Scientist: The target is a PAS domain-containing protein from Lysobacter: MPMSTHTQESSAQVFARLADGGGSGTDDAVFRQAVMTARDGVVIARVVPGAPEHPIIFANPAFEQLTGYGATDILGQDCRFLQREDRDQASVAELRRAITRGESCLVVLRNYRKDGSMFWNELSLAPMRGADGRVWRYVGIQKDVSDRMPAP

The starting minibinder is: METYSELIERAIKILEKSDKNYDELIKRLKTLKGAPQTDDSFEKLKEVLSVLSQYALALFFSNPEDTEFVHELIDVIDELIKLVVKKKK

Predicted starting complex, target first:
Amino acid sequence: MPMSTHTQESSAQVFARLADGGGSGTDDAVFRQAVMTARDGVVIARVVPGAPEHPIIFANPAFEQLTGYGATDILGQDCRFLQREDRDQASVAELRRAITRGESCLVVLRNYRKDGSMFWNELSLAPMRGADGRVWRYVGIQKDVSDRMPAP
Amino acid sequence: METYSELIERAIKILEKSDKNYDELIKRLKTLKGAPQTDDSFEKLKEVLSVLSQYALALFFSNPEDTEFVHELIDVIDELIKLVVKKKK
Repeated sequence: MPMSTHTQESSAQVFARLADGGGSGTDDAVFRQAVMTARDGVVIARVVPGAPEHPIIFANPAFEQLTGYGATDILGQDCRFLQREDRDQASVAELRRAITRGESCLVVLRNYRKDGSMFWNELSLAPMRGADGRVWRYVGIQKDVSDRMPAP
Repeated sequence: METYSELIERAIKILEKSDKNYDELIKRLKTLKGAPQTDDSFEKLKEVLSVLSQYALALFFSNPEDTEFVHELIDVIDELIKLVVKKKK
């Protein structure tokens, strides 16, 4: 009997199903599979109160493929390390403002792969809140949108 | 401040409290606890921490008003990452 006749879900599909209440407590394996097989990069960063740093605590394989960095190179890095020295982007100011306010945001910014090549990263950033309503971590979804943007 | 060995032991104790089977990850952590603290052992620890982060985050999204277990696990992962990842700030 074939064990796998199902189409794999994307991370977005898993998030939508869990957000709609269809994926209560027993769906952690489905969520892990969707995140690990997603085409979009997924990172989770620790929010450090009063500090400008937001170290990465998780990155999926799509983020590794997108950036050229391995997971063990990524863990503990500030999520802004992909910007390198290109810090004068309006999107960077918007990200900082959203994080300071504990808000979501969607920006497109220049990021740089390990090999130095530039790509346009469409970054969707959202707070993860504990039961007390405080921001505990941030999740970031990254999509390479270079095919829709001007060449560098 | 907790040492490398104390943090790994804390991670093991947290995992042992769970109803889920983490036996393979616990074995790897015990091996790393007893290993020399070299760049190689730190890279292997980071691999284990990446897998643990996957599980902890999946549990968090499944039940975000979650048990002390998920918070304890992520906190110890954070501390171990800080310890084995060299920061230049």

Colleague: All structures and binding outcomes here are computed by a model, not measured.

Scientist: Would K46E/S53N/I81V make the binder better?

Colleague: Probably not; it looks worse. Originally, binder K46 and S53 hydrogen-bond to the backbone of target T72 and I57, respectively, and binder I81 rests against target I57. The variant cannot be placed reliably, so the responsible substitution is unclear.

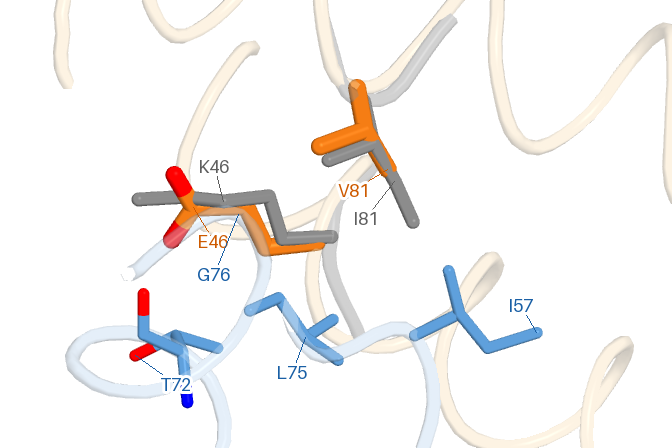
I81V and K46E, overlaid on the earlier pose near target I57, T72 and L75, with old side chains gray, new ones orange and target residues blue. Each close-up shows one of several predicted models, with close polar atoms joined by dashes; the description keeps to bonds found in a majority of the models.

Scientist: Imagine changing only F60D. How would affinity compare?

Colleague: It is predicted to be lower. Binder F60 lies against target M128 and W136. No convincing pose emerges with aspartate, whose charge probably suits that nonpolar patch poorly.

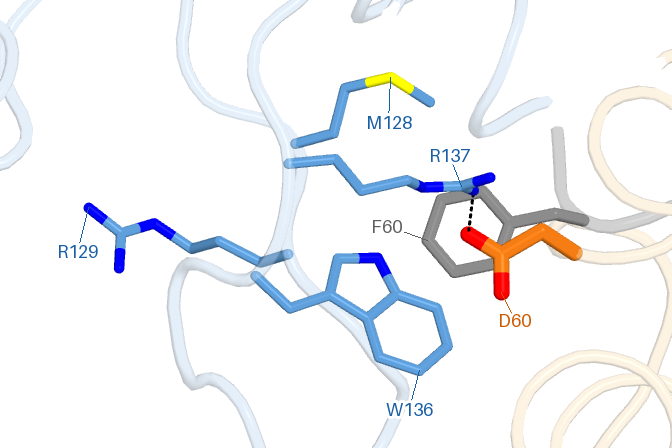
F60D beside target M128 and W136.

Scientist: True or false: with S62T, the binder no longer binds as well.

Colleague: False; it is predicted to bind better. Binder S62 only grazes the target, whereas threonine contacts target D27, D28 and F31 and hydrogen-bonds to D28's backbone. Its extra methyl group may snug the fit while keeping a hydroxyl available. S62T carries forward.

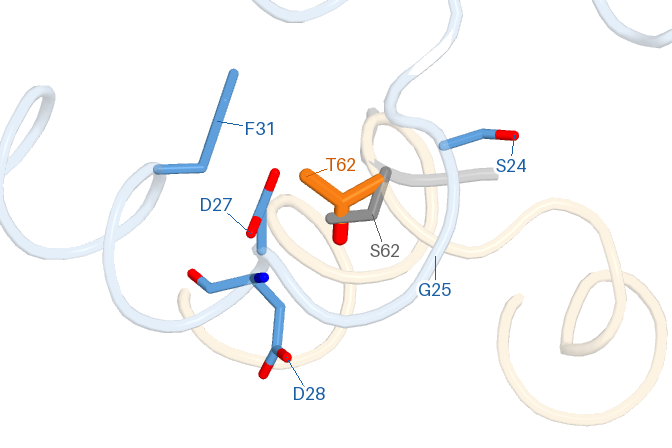
S62T beside target D27, D28 and F31.

Scientist: Would L49F/Q54F/F60I improve on the best design so far?

Colleague: Probably not; it looks far worse. Beforehand, binder L49 brushes target L75, binder Q54 meets target R32, M36 and F58, and binder F60 covers target M128 and W136. Added bulk or the lost ring could hurt, but the variant has no dependable pose.

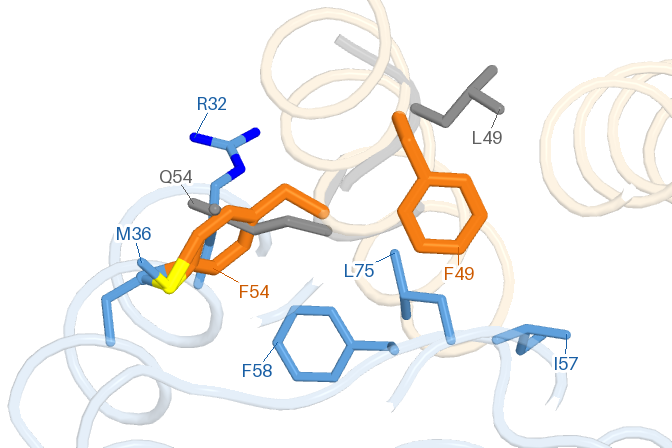
Q54F and L49F near target R32, M36, F58 and L75.

Scientist: Suppose the only difference is E43K/Q54R/K88A. What happens to affinity?

Colleague: It is expected to fall sharply. Binder E43 hydrogen-bonds to target T72, while binder K88 hardly reaches target Q77. Q54R might put positive charge beside target R32, but the new contacts are too uncertain to confirm repulsion.

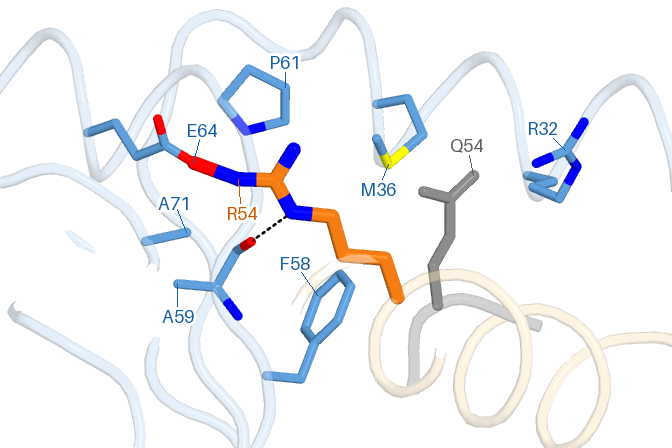
Q54R near target R32, M36 and F58.

Scientist: True or false: S50N weakens binding.

Colleague: False; predicted binding is far better. Binder S50 makes only glancing contact. Asparagine settles against target F58 and L75 and hydrogen-bonds to the backbone of target A59, so its longer reach probably helps. Binder K87 also gains a salt bridge to target E53. S50N is kept alongside S62T.

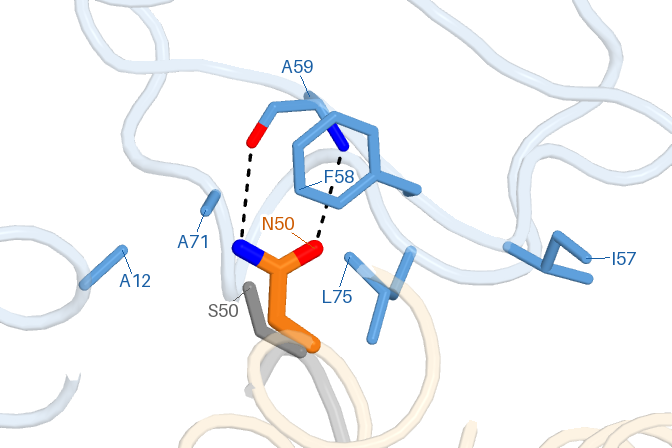
S50N, with the old binder overlaid on the new pose, near target F58, A59 and L75.

Scientist: Would A58E make the binder better?

Colleague: Probably not; it looks worse. Binder A58 nestles among target D28, F31 and R32. Glutamate forms a salt bridge with R32 but approaches the negatively charged D28, and binder Q54, Y55 and L59 lose contacts. Repulsion and crowding may outweigh the bridge.

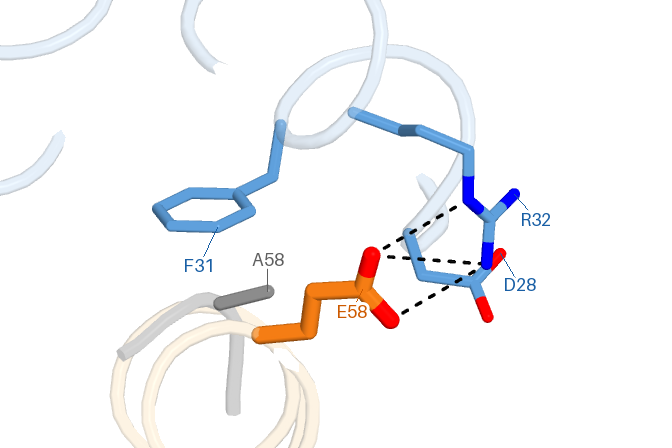
A58E among target D28, F31 and R32.

Scientist: Imagine the best design so far with just L57Y. How would affinity compare?

Colleague: Modelled affinity is lower. Binder L57 sits against target F31, I44 and F58. Tyrosine keeps I44 but turns to target I57, M128, W136 and R137, hydrogen-bonding to the last. The pose shifts, and binder D75 loses its salt bridge to target R137, suggesting the larger ring fits awkwardly.

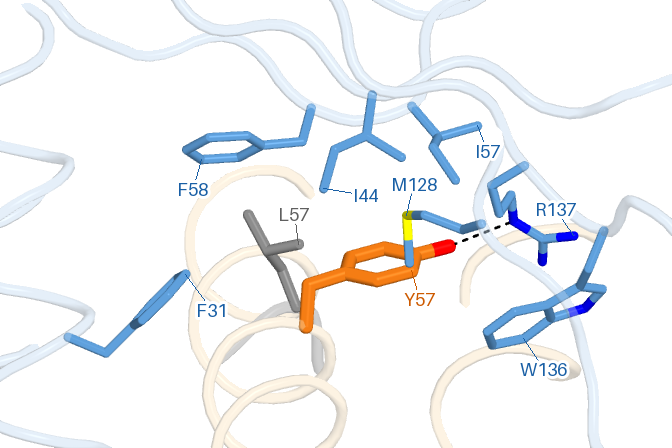
L57Y near target I44, F58, W136 and R137.

Scientist: True or false: with A58L/F60Y/H71W, the binder binds less well.

Colleague: True, and the predicted loss is large. Each substitution enlarges a contacting binder residue: A58 against target D28, F31 and R32, and F60 and H71 against target W136. Crowding is plausible, though there is no trustworthy pose to show it.

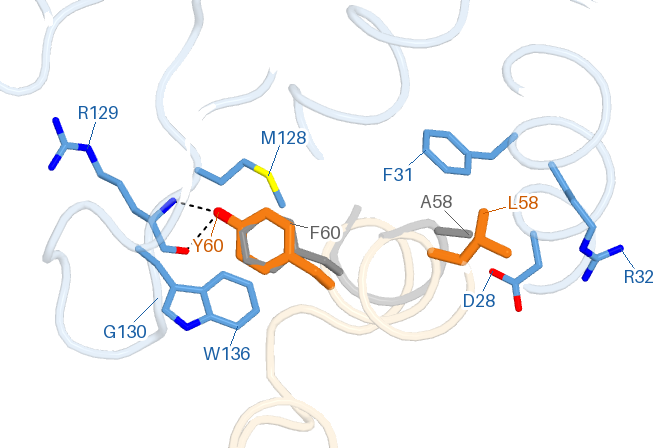
F60Y and A58L near target F31, R32, M128 and W136.

Scientist: Would N50W/A58E/N63H help?

Colleague: Probably not; it looks far worse. Binder W50 loses asparagine's hydrogen bond to target A59, binder E58 again approaches target D28, and binder position 63 stays peripheral. The binder shifts, losing hydrogen bonds to target T72. A58E is unfavorable alone, but the others' shares are unresolved.

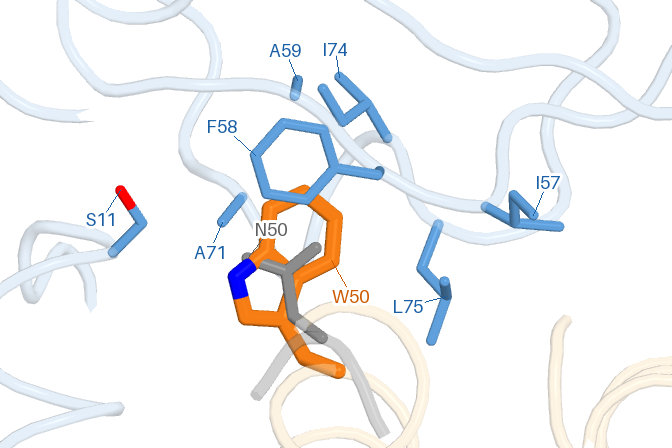
N50W near target S11, F58, A59 and A71.

Scientist: Picture S53A alone. Where would affinity stand?

Colleague: Roughly unchanged, by prediction. Alanine gives up serine's hydrogen bond to the backbone of target I57 but still touches target F58, so that bond appears dispensable. The best design so far stays as it is.

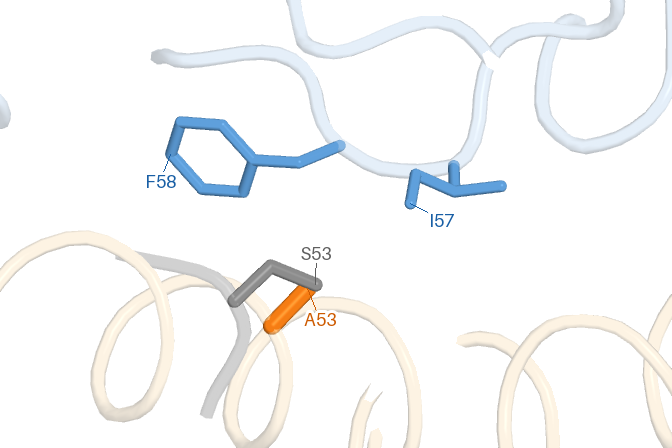
S53A beside target I57 and F58.

Scientist: True or false: Y55S leaves the binder binding less well.

Colleague: True; computed binding is much weaker. Binder Y55 leans on target R32, which serine scarcely reaches. An aromatic ring offers arginine a broad surface, and losing it probably explains the drop.

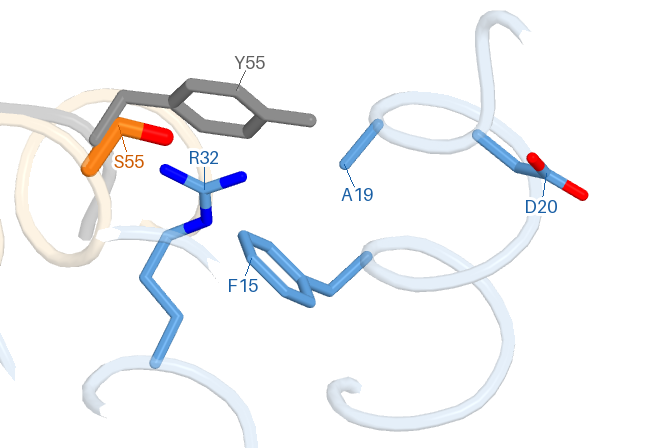
Y55S near target F15 and R32.

Scientist: Would F60L be an improvement?

Colleague: Probably not; it looks far worse. Leucine still meets target M128 and W136, although binder L57 loses target F31 and binder V70 loses target W136. The contacts don't fully explain so large a loss; the flat aromatic shape may matter.

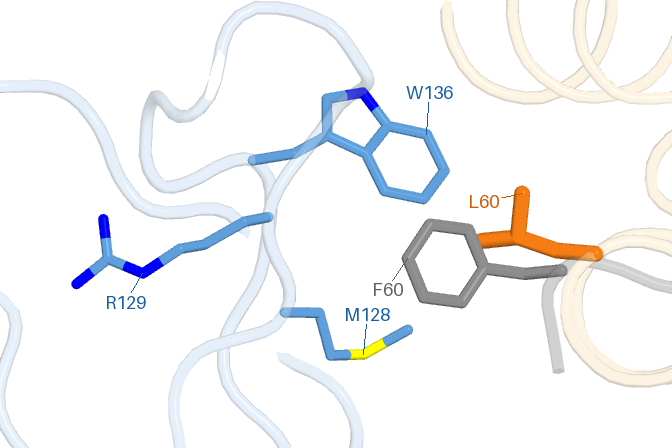
F60L beside target M128 and W136.

Scientist: Imagine a variant differing only by E43A/E47R/F61Y. How would affinity compare?

Colleague: It is predicted to be higher. E43A removes a hydrogen bond to target T72, but also a negative charge near target D73. Binder A43 and R47 both rest on T72, which binder E47 only skimmed. F61Y keeps target F31 and M128 and adds target F15. Less repulsion and fuller packing may both contribute, and all three substitutions carry forward.

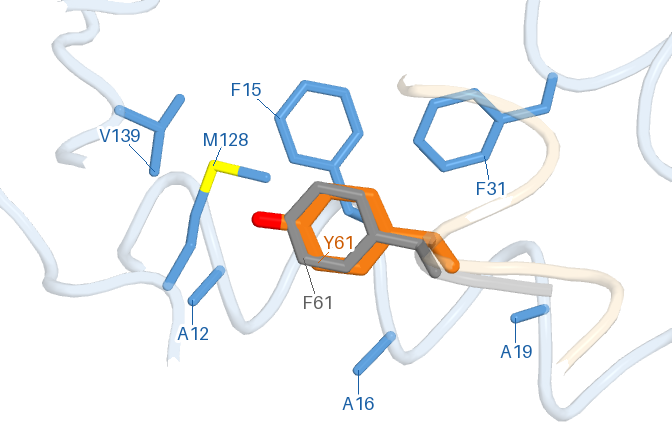
F61Y near target F15, F31 and M128.

Scientist: True or false: with A43R/S53A/Q54G, binding falls below the best design so far.

Colleague: False; it is expected to improve. Binder R43 keeps alanine's contact with target T72, and S53A again drops its hydrogen bond. Q54G gives up a hydrogen bond to target R32's backbone and most of its packing, while binder L57 trades target M128 for V35. These contacts don't readily explain the gain, but all three substitutions are kept.

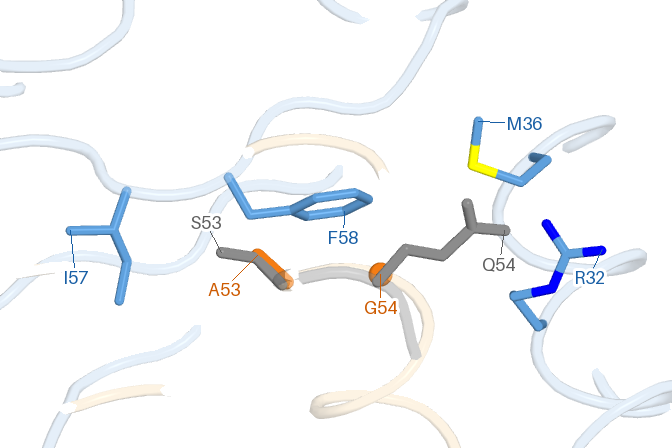
Q54G and S53A near target R32, M36, I57 and F58.

Scientist: Which design is best overall?

Colleague: The one with E43R/E47R/S50N/S53A/Q54G/F61Y/S62T, which has a confidently modelled interface and is predicted to bind far better than the start: METYSELIERAIKILEKSDKNYDELIKRLKTLKGAPQTDDSFRKLKRVLNVLAGYALALFYTNPEDTEFVHELIDVIDELIKLVVKKKK

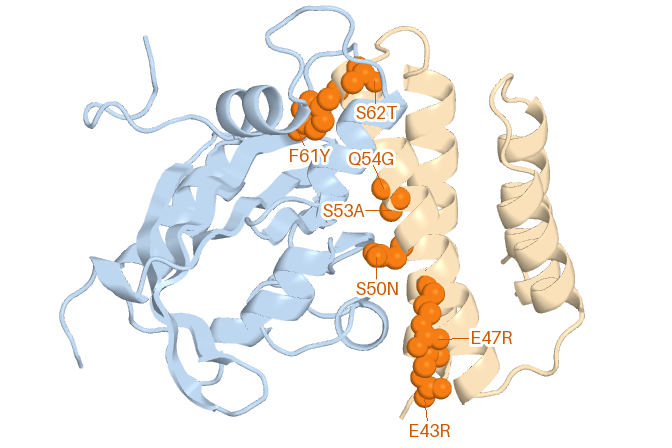
The final complex, with the target pale blue, the binder pale orange and side chains that differ from the start as orange spheres.

Scientist: What does this target want from a binder?

Colleague: The predictions favor closely fitted side chains along the binder's third helix: aromatic F60 against target M128 and W136, aromatic Y55 against target R32, aliphatic L57 against target I44 and F58, and small A58 beside target D28 and F31. They also favor modest polar residues at binder positions 50 and 62, with asparagine reaching target A59's backbone and threonine meeting target D27, D28 and F31.

Binder R43, R47, G54 and Y61 are favored only as parts of combinations. The binder's fourth helix adds nonpolar packing through I74 and I81, and salt bridges from D75 and D78 to target R137, though none is tested alone.

The predictions argue against shrinking binder Y55, replacing binder F60 even with leucine, or introducing L57Y or A58E, where a new hydrogen bond or salt bridge comes at the expense of the surrounding fit.